Mutational analysis of a minibinder against ribonuclease VapC

Target, ribonuclease VapC from Pseudomonadota: MTPGYFLDTNILIYATSLAADHAGRRALAREWIARTDWGLSTQVLMEFYANARQPRHGLPTDAPRRLVEQFANYRPVQPMDRELVLEALSLRERHQLSHWDATILCAARRLGAHTVISEDLNHGQRYDGVAVFNPFLGQTEP

Starting design, a 64-residue minibinder: NKAAILARMLRNNPLYVVVQVLVQGYEKDIAEAGGGATKQQHRRLADFRADRQAIIDKFARRLQ

Folding the sequences together gives this model.
Amino acid sequence: MTPGYFLDTNILIYATSLAADHAGRRALAREWIARTDWGLSTQVLMEFYANARQPRHGLPTDAPRRLVEQFANYRPVQPMDRELVLEALSLRERHQLSHWDATILCAARRLGAHTVISEDLNHGQRYDGVAVFNPFLGQTEP
Amino acid sequence: NKAAILARMLRNNPLYVVVQVLVQGYEKDIAEAGGGATKQQHRRLADFRADRQAIIDKFARRLQ
């Protein structure tokens, strides 16, 4: 089943973090995780792992690994490969994106997702047919 | 029957599974501390147990 949405790393962090300044964003991020029409990439999983281990999130000792296992088991995961890397470098140059942002967009397109859910990319922009939606700003999802 | 439907809904819900991982992780960390667990660890466990119960209650209301 082709997911319509691609979740960026911060959505996973907001859904799982107990940091007090994330509480309002946590509820919205949890609504996204509860859906069954989204996917992610191996890059997002590794970024999540690295970030989730930071002490400020207060997660249990083995939770970052266990959460990566659950996300990878329950949702479609786009692997990073040679062709995706080259495509991302091309996209980066055309749109003057960071290479990390370009890999997110390319992974979303590879999965067939029409929209990336992200706080960090420009809300409302479209890159090679993939839209960006920041759930923390707007009221209507695409 | 409703109890069986509820159990299936929870077991197949990604948010419930995530919260359950967190609850189990805090339970394990606290047990391994052997009485040395911090007040913050206990508060975090209580918070995630409340989150888990809220998810259960939401699905249970859908089944009435």

The site on the target combined a helical surface, including Arg30, Leu67, Phe71 and Tyr74, with loop residues Leu18 and Gly58 to Thr61. Helix 2 of the starting binder laid Leu15, Val17, Val18 and Val21 against the helical surface, while its Tyr26 and Asp29 hydrogen-bonded to target Gly58 and Thr61, respectively. Binder helix 3 reached target Leu18 and Arg30.

All structures and binding effects were computed, not measured, and may be mistaken. Each mutant was built on and compared with the reference, the best design up to that point. All mutations were in the binder.

(1) The helix 1 mutation p.Arg11Ala was predicted to leave binding essentially unchanged. The arginine had only grazed target Tyr74, and the alanine made no lasting contact, so removing the long, charged side chain apparently cost little.

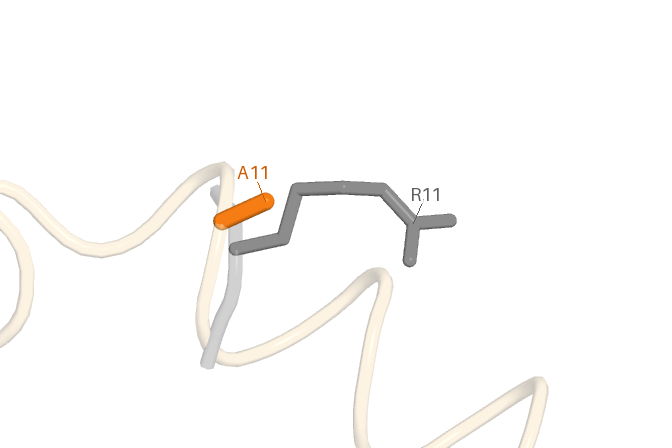
Binder p.Arg11Ala, with the old side chain gray and the new one orange; target residues, blue in other close-ups, are too distant to be drawn. In every panel, a dashed line is a polar contact in that particular model; the text follows the consensus of the predictions, so the two can differ.

(2) In helix 2, p.Pro14Tyr had little predicted effect on the stability of the complex. Proline had brushed target Ile33, Ala34 and Arg35. Tyrosine instead lay against target Tyr74 and Arg75, hydrogen-bonding to the Tyr74 backbone and to Arg75. Why these added contacts brought no benefit was unclear.

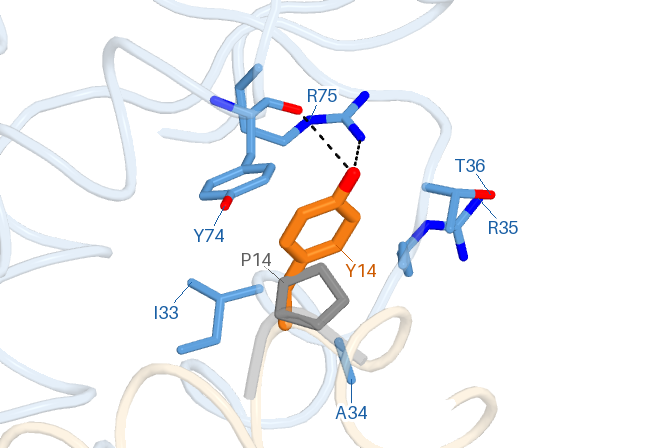
Binder p.Pro14Tyr with target Ile33 to Thr36, Tyr74 and Arg75.

(3) Combining p.Leu22Ser and p.Asp29Glu in helix 2 with p.Asp51Glu in helix 3 was predicted neither to strengthen nor to weaken binding. Both acidic swaps preserved a carboxylate and its partners: binder Glu29 still hydrogen-bonded to target Thr61, and Glu51 still paired with target Arg30. Binder Ser22 rested against target Pro60, while the salt bridge from binder Lys28 to target Asp62 was lost.

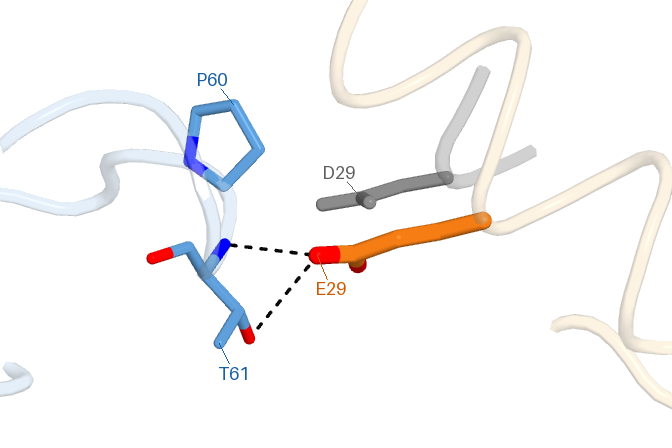
Binder p.Asp29Glu beside target Pro60 and Thr61.

(4) The helix 2 pair p.Val18Gln and p.Asp29Phe was predicted to destabilize the complex severely. The mutant could not be placed reliably on the target. A polar amide had replaced the valine that met hydrophobic target Leu67 and Phe71, and a nonpolar ring had replaced the hydrogen-bonding partner of target Thr61. Either mismatch could have been responsible.

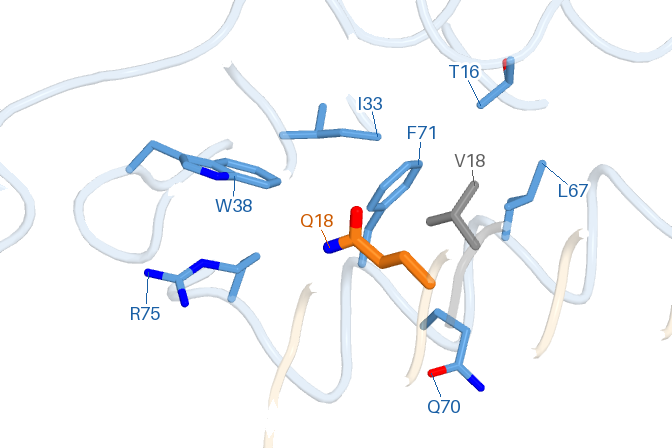
Binder p.Val18Gln among target residues including Ile33, Leu67 and Phe71.

(5) With p.Arg44Gln in helix 3, predicted binding stayed about level. Arginine had lain against target Leu18 and Gly58, which the shorter, neutral glutamine only skimmed. Neither that packing nor the positive charge appeared essential.

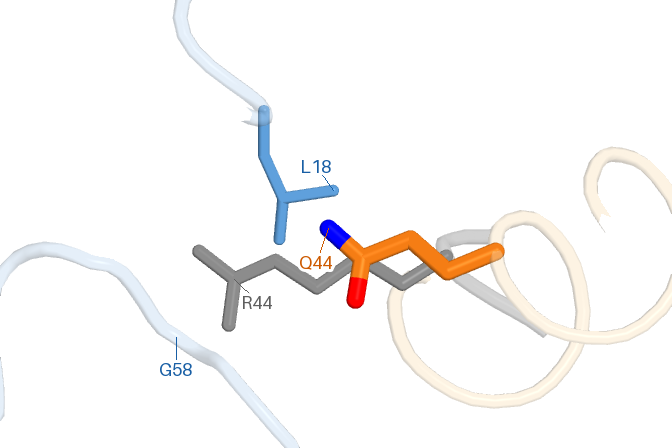
Binder p.Arg44Gln near target Leu18 and Gly58.

(6) A mutant carrying p.Pro14Ala, p.Gly25Glu and p.Phe48Tyr was predicted to leave the complex about as stable as before. In binder helix 2, Glu25 formed a salt bridge with target Arg66 but also approached the like-charged target Asp62, which lost its pairing with binder Lys28. In helix 3, Tyr48 added a hydrogen bond to the backbone of target Thr16. Binder Ala14 made scant contact. Gains and losses may have cancelled.

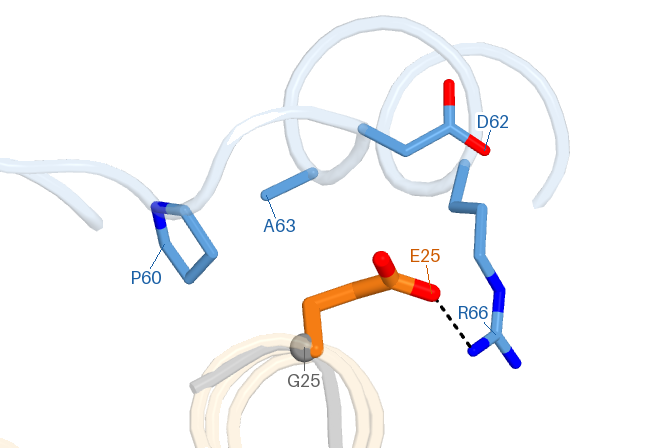
Binder p.Gly25Glu with target Pro60, Asp62, Ala63 and Arg66.

(7) Together, p.Arg11Glu and p.Asp29Asn were predicted to weaken binding greatly, and no dependable bound structure emerged. Binder Arg11 had been peripheral, whereas Asp29 had hydrogen-bonded to target Thr61, including its backbone. Replacing that carboxylate with an amide, a weaker acceptor, was the likelier cause, although this mutant did not separate the two changes.

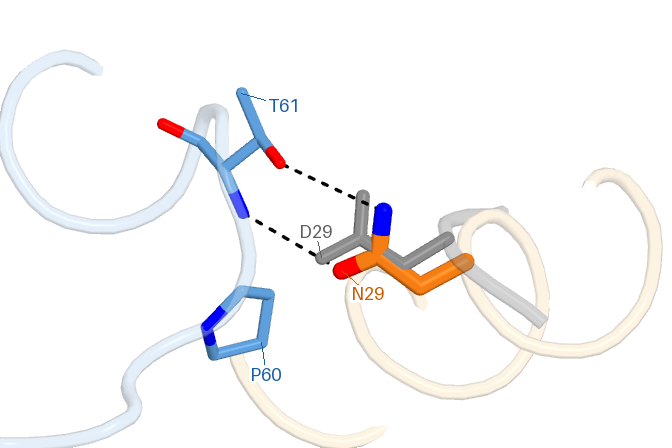
Binder p.Asp29Asn beside target Pro60 and Thr61.

(8) On its own, p.Asp29Tyr was predicted to destabilize the complex sharply, leaving the binder's position uncertain. A bulky ring probably could not reproduce the aspartate's fit against target Pro60 and Thr61. Of the replacements at binder position 29, only glutamate had been tolerated, suggesting that this loop favored a carboxylate.

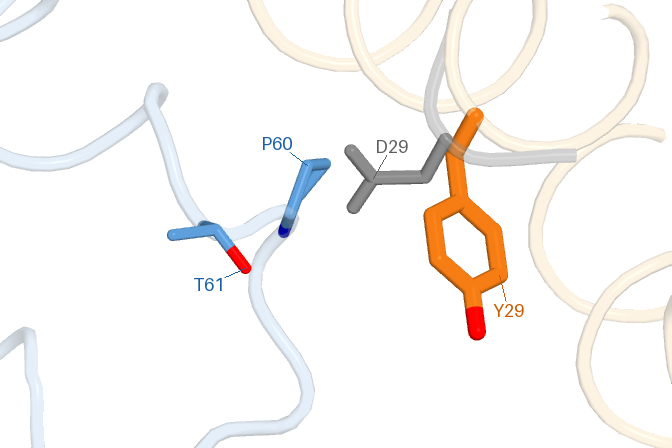
Binder p.Asp29Tyr with target Pro60 and Thr61.

(9) The helix 2 mutations p.Leu15Asp and p.Val18Ile made no appreciable difference to predicted binding. Binder Asp15 gave up the leucine's packing against target Arg30 and Ala34. Binder Ile18 met target Thr16 and Arg30, where valine had met Leu67 and Phe71. Binder Asp51 also lost its salt bridge, but closer packing of binder Pro14 against target Ile33 and Ala34 may have compensated.

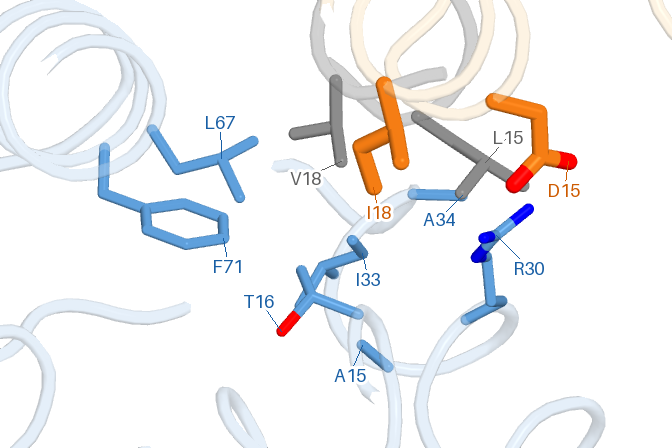
Binder p.Val18Ile and p.Leu15Asp with target residues including Thr16, Arg30, Ala34, Leu67 and Phe71.

(10) The single mutation p.Gly25Lys was predicted to weaken binding drastically. Glycine had lightly touched target Pro60, and the lysine mutant had no trustworthy placement. Because glutamate had been accommodated here in mutant 6, the mere presence of a side chain seemed an insufficient explanation. Lysine's greater length, or its positive charge near target Arg66, may have mattered.

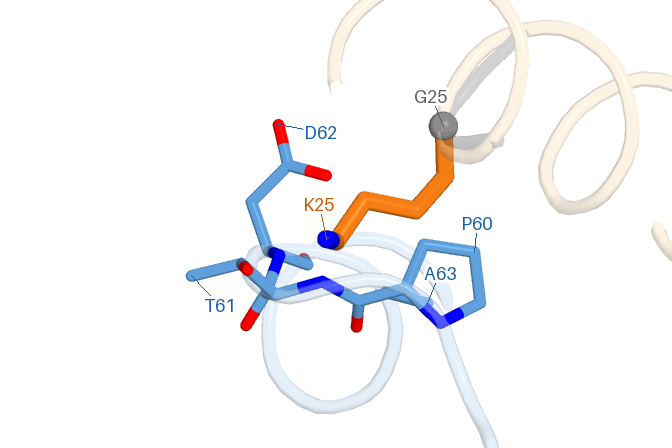
Binder p.Gly25Lys, overlaid on the reference's pose, with target Pro60 to Ala63.

(11) Pairing p.Arg11Glu with p.Leu22Pro was predicted to stabilize the complex, and this mutant replaced the starting design as the reference. Binder Pro22 settled against target Leu59 and Pro60, which leucine had only brushed, while Glu11 made no persistent contact. Binder Pro14 gained packing against target Ile33 and Tyr74, although other contacts, including the salt bridge of binder Lys28, were lost. Proline can bend a helix and may have reseated helix 2, but neither mutation was tested alone.

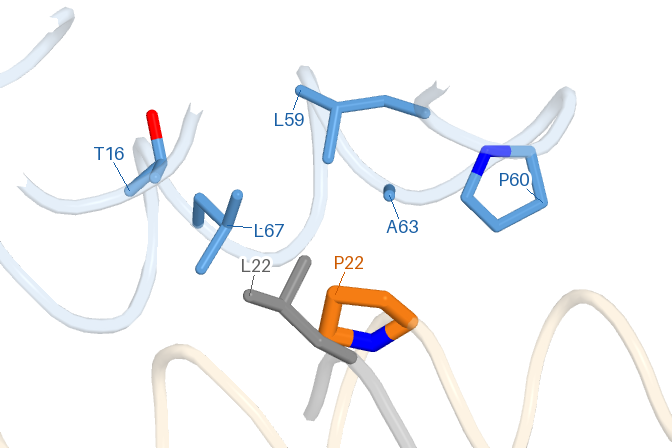
Binder p.Leu22Pro with target Thr16, Leu59, Pro60, Ala63 and Leu67.

(12) Next, p.Pro14Leu was predicted to strengthen binding substantially and was carried forward. Proline had reached target Ile33 and Tyr74, whereas leucine nestled among target Trp38, Gln70, Phe71, Tyr74 and Arg75. Its branched, nonpolar side chain probably filled this aromatic-lined pocket in a way that the larger tyrosine of mutant 2 had not. The backbone of binder Glu11 also gained a hydrogen bond to target Tyr74.

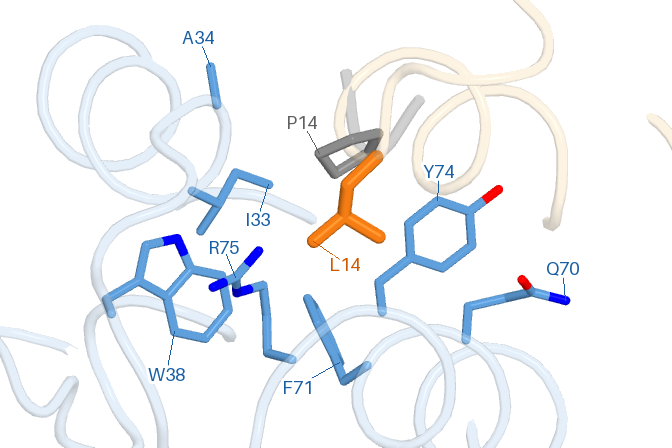
Binder p.Pro14Leu among target residues including Trp38, Gln70, Phe71, Tyr74 and Arg75.

(13) Introducing p.Leu14Lys and p.Val21Phe into helix 2 was predicted to destabilize the complex markedly. Of the leucine's packing partners, binder Lys14 kept only target Tyr74, and it brought a positive charge close to target Arg75. Binder Phe21 still lay against target Arg66 and Leu67. The vacated pocket and charge repulsion offered the simplest explanation, though the larger ring might have contributed.

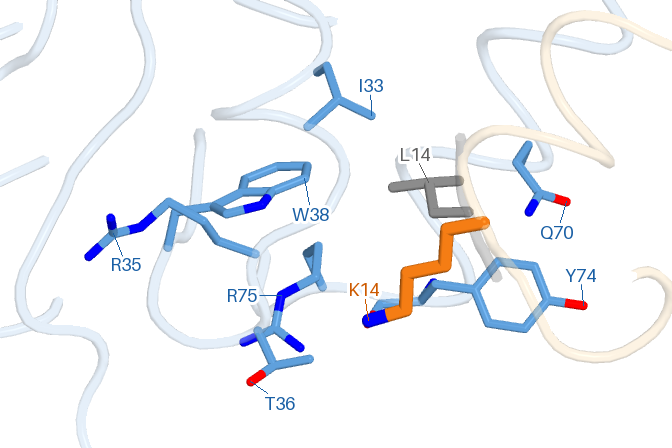
Binder p.Leu14Lys with target residues including Trp38, Tyr74 and Arg75.

(14) Three helix 3 mutations, p.Arg44Glu, p.Asp47Leu and p.Phe48Tyr, were predicted to weaken binding greatly. Binder Glu44 only skimmed target Gly58, and Tyr48 kept target Leu18 but lost the phenylalanine's contacts with target Gly58 and Leu59. Binder position 47 remained marginal. Helix 3 may have loosened from the loop, but these modest changes did not fully explain the size of the effect, and Tyr48 had been tolerated in mutant 6.

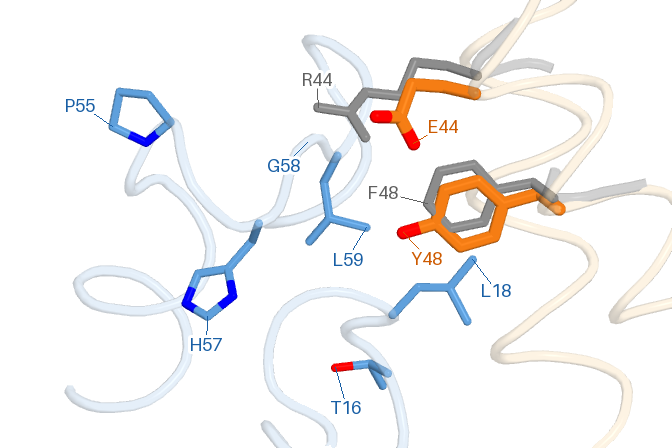
Binder p.Phe48Tyr and p.Arg44Glu with target residues including Leu18, Gly58 and Leu59.

(15) The combination of p.Pro22Leu, p.Phe48Leu and p.Arg62Gln was predicted to strengthen binding and became the reference. The restored binder Leu22 made only glancing contacts, Leu48 kept a nonpolar contact with target Leu18, and position 62 in helix 3 had no steady partner before or after. Elsewhere, binder Lys28 regained its salt bridge to target Asp62, and binder Tyr26 and Asp29 gained packing against target Leu18 and Pro60, respectively. The benefit may therefore have been indirect, and no single mutation could be credited.

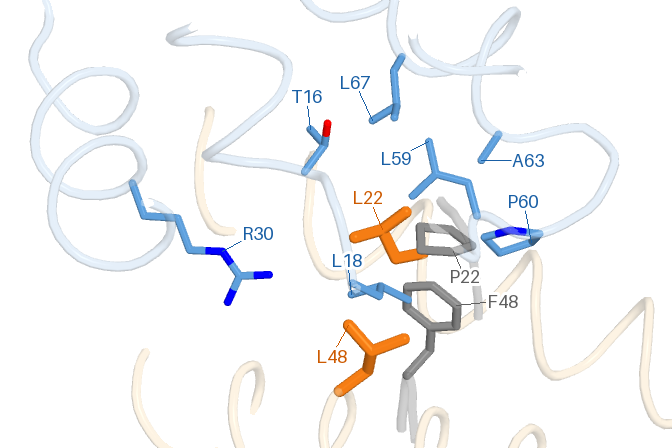
Binder p.Pro22Leu and p.Phe48Leu with target residues including Leu18, Leu59 and Pro60.

(16) A mutant with p.Asn12Asp, p.Val17Glu and p.Val21Ile was predicted to destabilize the complex. Binder Glu17 retained target Tyr74 but lost the valine's contact with target Gln70, which binder Ile21 picked up. Position 12 in helix 1 stayed peripheral. Placing a charge where valine had packed was a plausible cause, but it was not isolated.

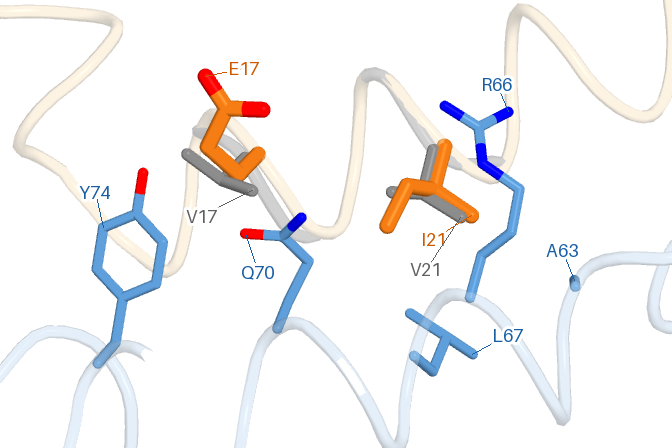
Binder p.Val21Ile and p.Val17Glu with target Ala63, Arg66, Leu67, Gln70 and Tyr74.

(17) By itself, p.Leu14Ala was predicted to weaken binding. Alanine only grazed target Ile33 and Trp38, and its methyl group was presumably too short to fill the pocket that leucine had occupied. A new hydrogen bond from binder Asn13 to the backbone of target Ala34 did not make up the difference.

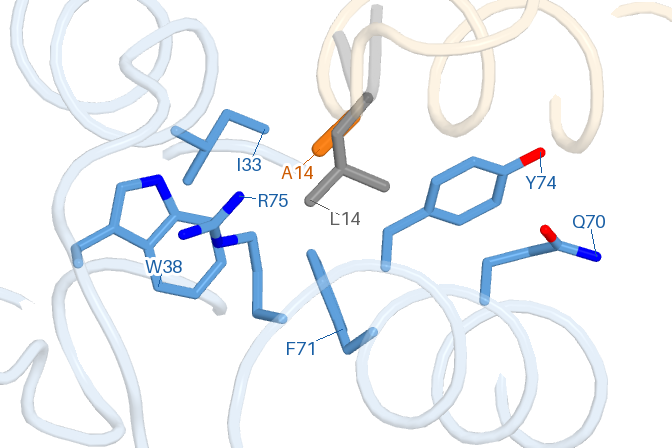
Binder p.Leu14Ala among target residues including Ile33, Trp38, Phe71 and Tyr74.

(18) With p.Asn13Ser in the loop before helix 2 and p.Leu48Ala in helix 3, predicted stability hardly changed, and the reference was retained. Binder position 13 made only slight contact either way. Binder Ala48 no longer reached target Leu18, while Arg44 regained packing against target Gly58. A large side chain at position 48 thus seemed dispensable.

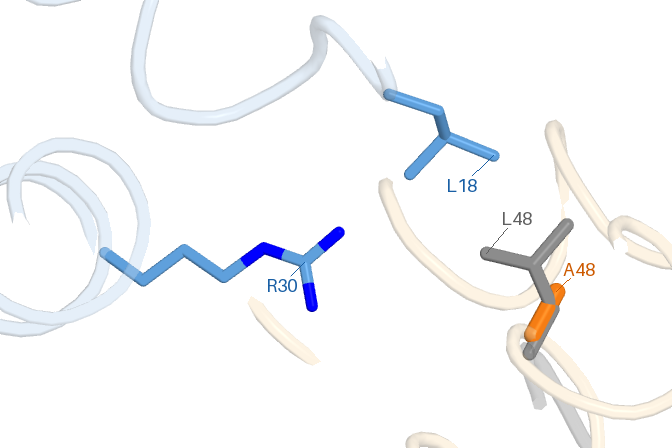
Binder p.Leu48Ala near target Leu18 and Arg30.

The best design overall was mutant 15, which was predicted to bind far more strongly than the starting design. It carried p.Arg11Glu, p.Pro14Leu, p.Phe48Leu and p.Arg62Gln, position 22 having returned to leucine.

Final design: NKAAILARMLENNLLYVVVQVLVQGYEKDIAEAGGGATKQQHRRLADLRADRQAIIDKFARQLQ

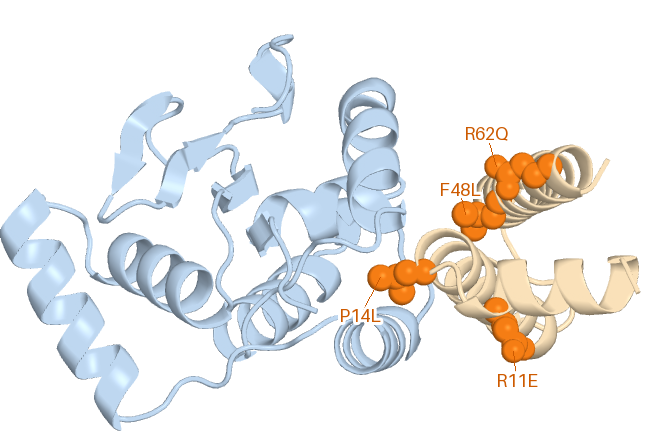
The whole final complex, with the target pale blue, the binder pale orange and the side chains that differ from the start as orange spheres.

Against this target, the predictions favored an interface carried by binder helix 2, with a nonpolar face and a polar anchor. The clearest preference was for leucine at position 14, in the pocket lined by target Trp38, Phe71 and Tyr74. Proline and alanine did less well there, and tyrosine was no better than proline. Binder Leu15, Val17, Val18 and Val21 continued the aliphatic face, although position 15 tolerated aspartate in one combination. The anchor was a carboxylate at binder position 29, hydrogen-bonded to target Thr61, with binder Tyr26 bonding to the nearby backbone of target Gly58.

The salt bridges from binder Lys28 and Asp51 appeared less critical, and binder positions 44 and 48 accepted smaller side chains. The predictions argued against tyrosine at binder position 29 and lysine at 25. With less certainty, because the evidence came from combined mutations, they also disfavored other uncharged residues at 29, lysine at 14, glutamate at 17, and the joint introduction of Glu44, Leu47 and Tyr48.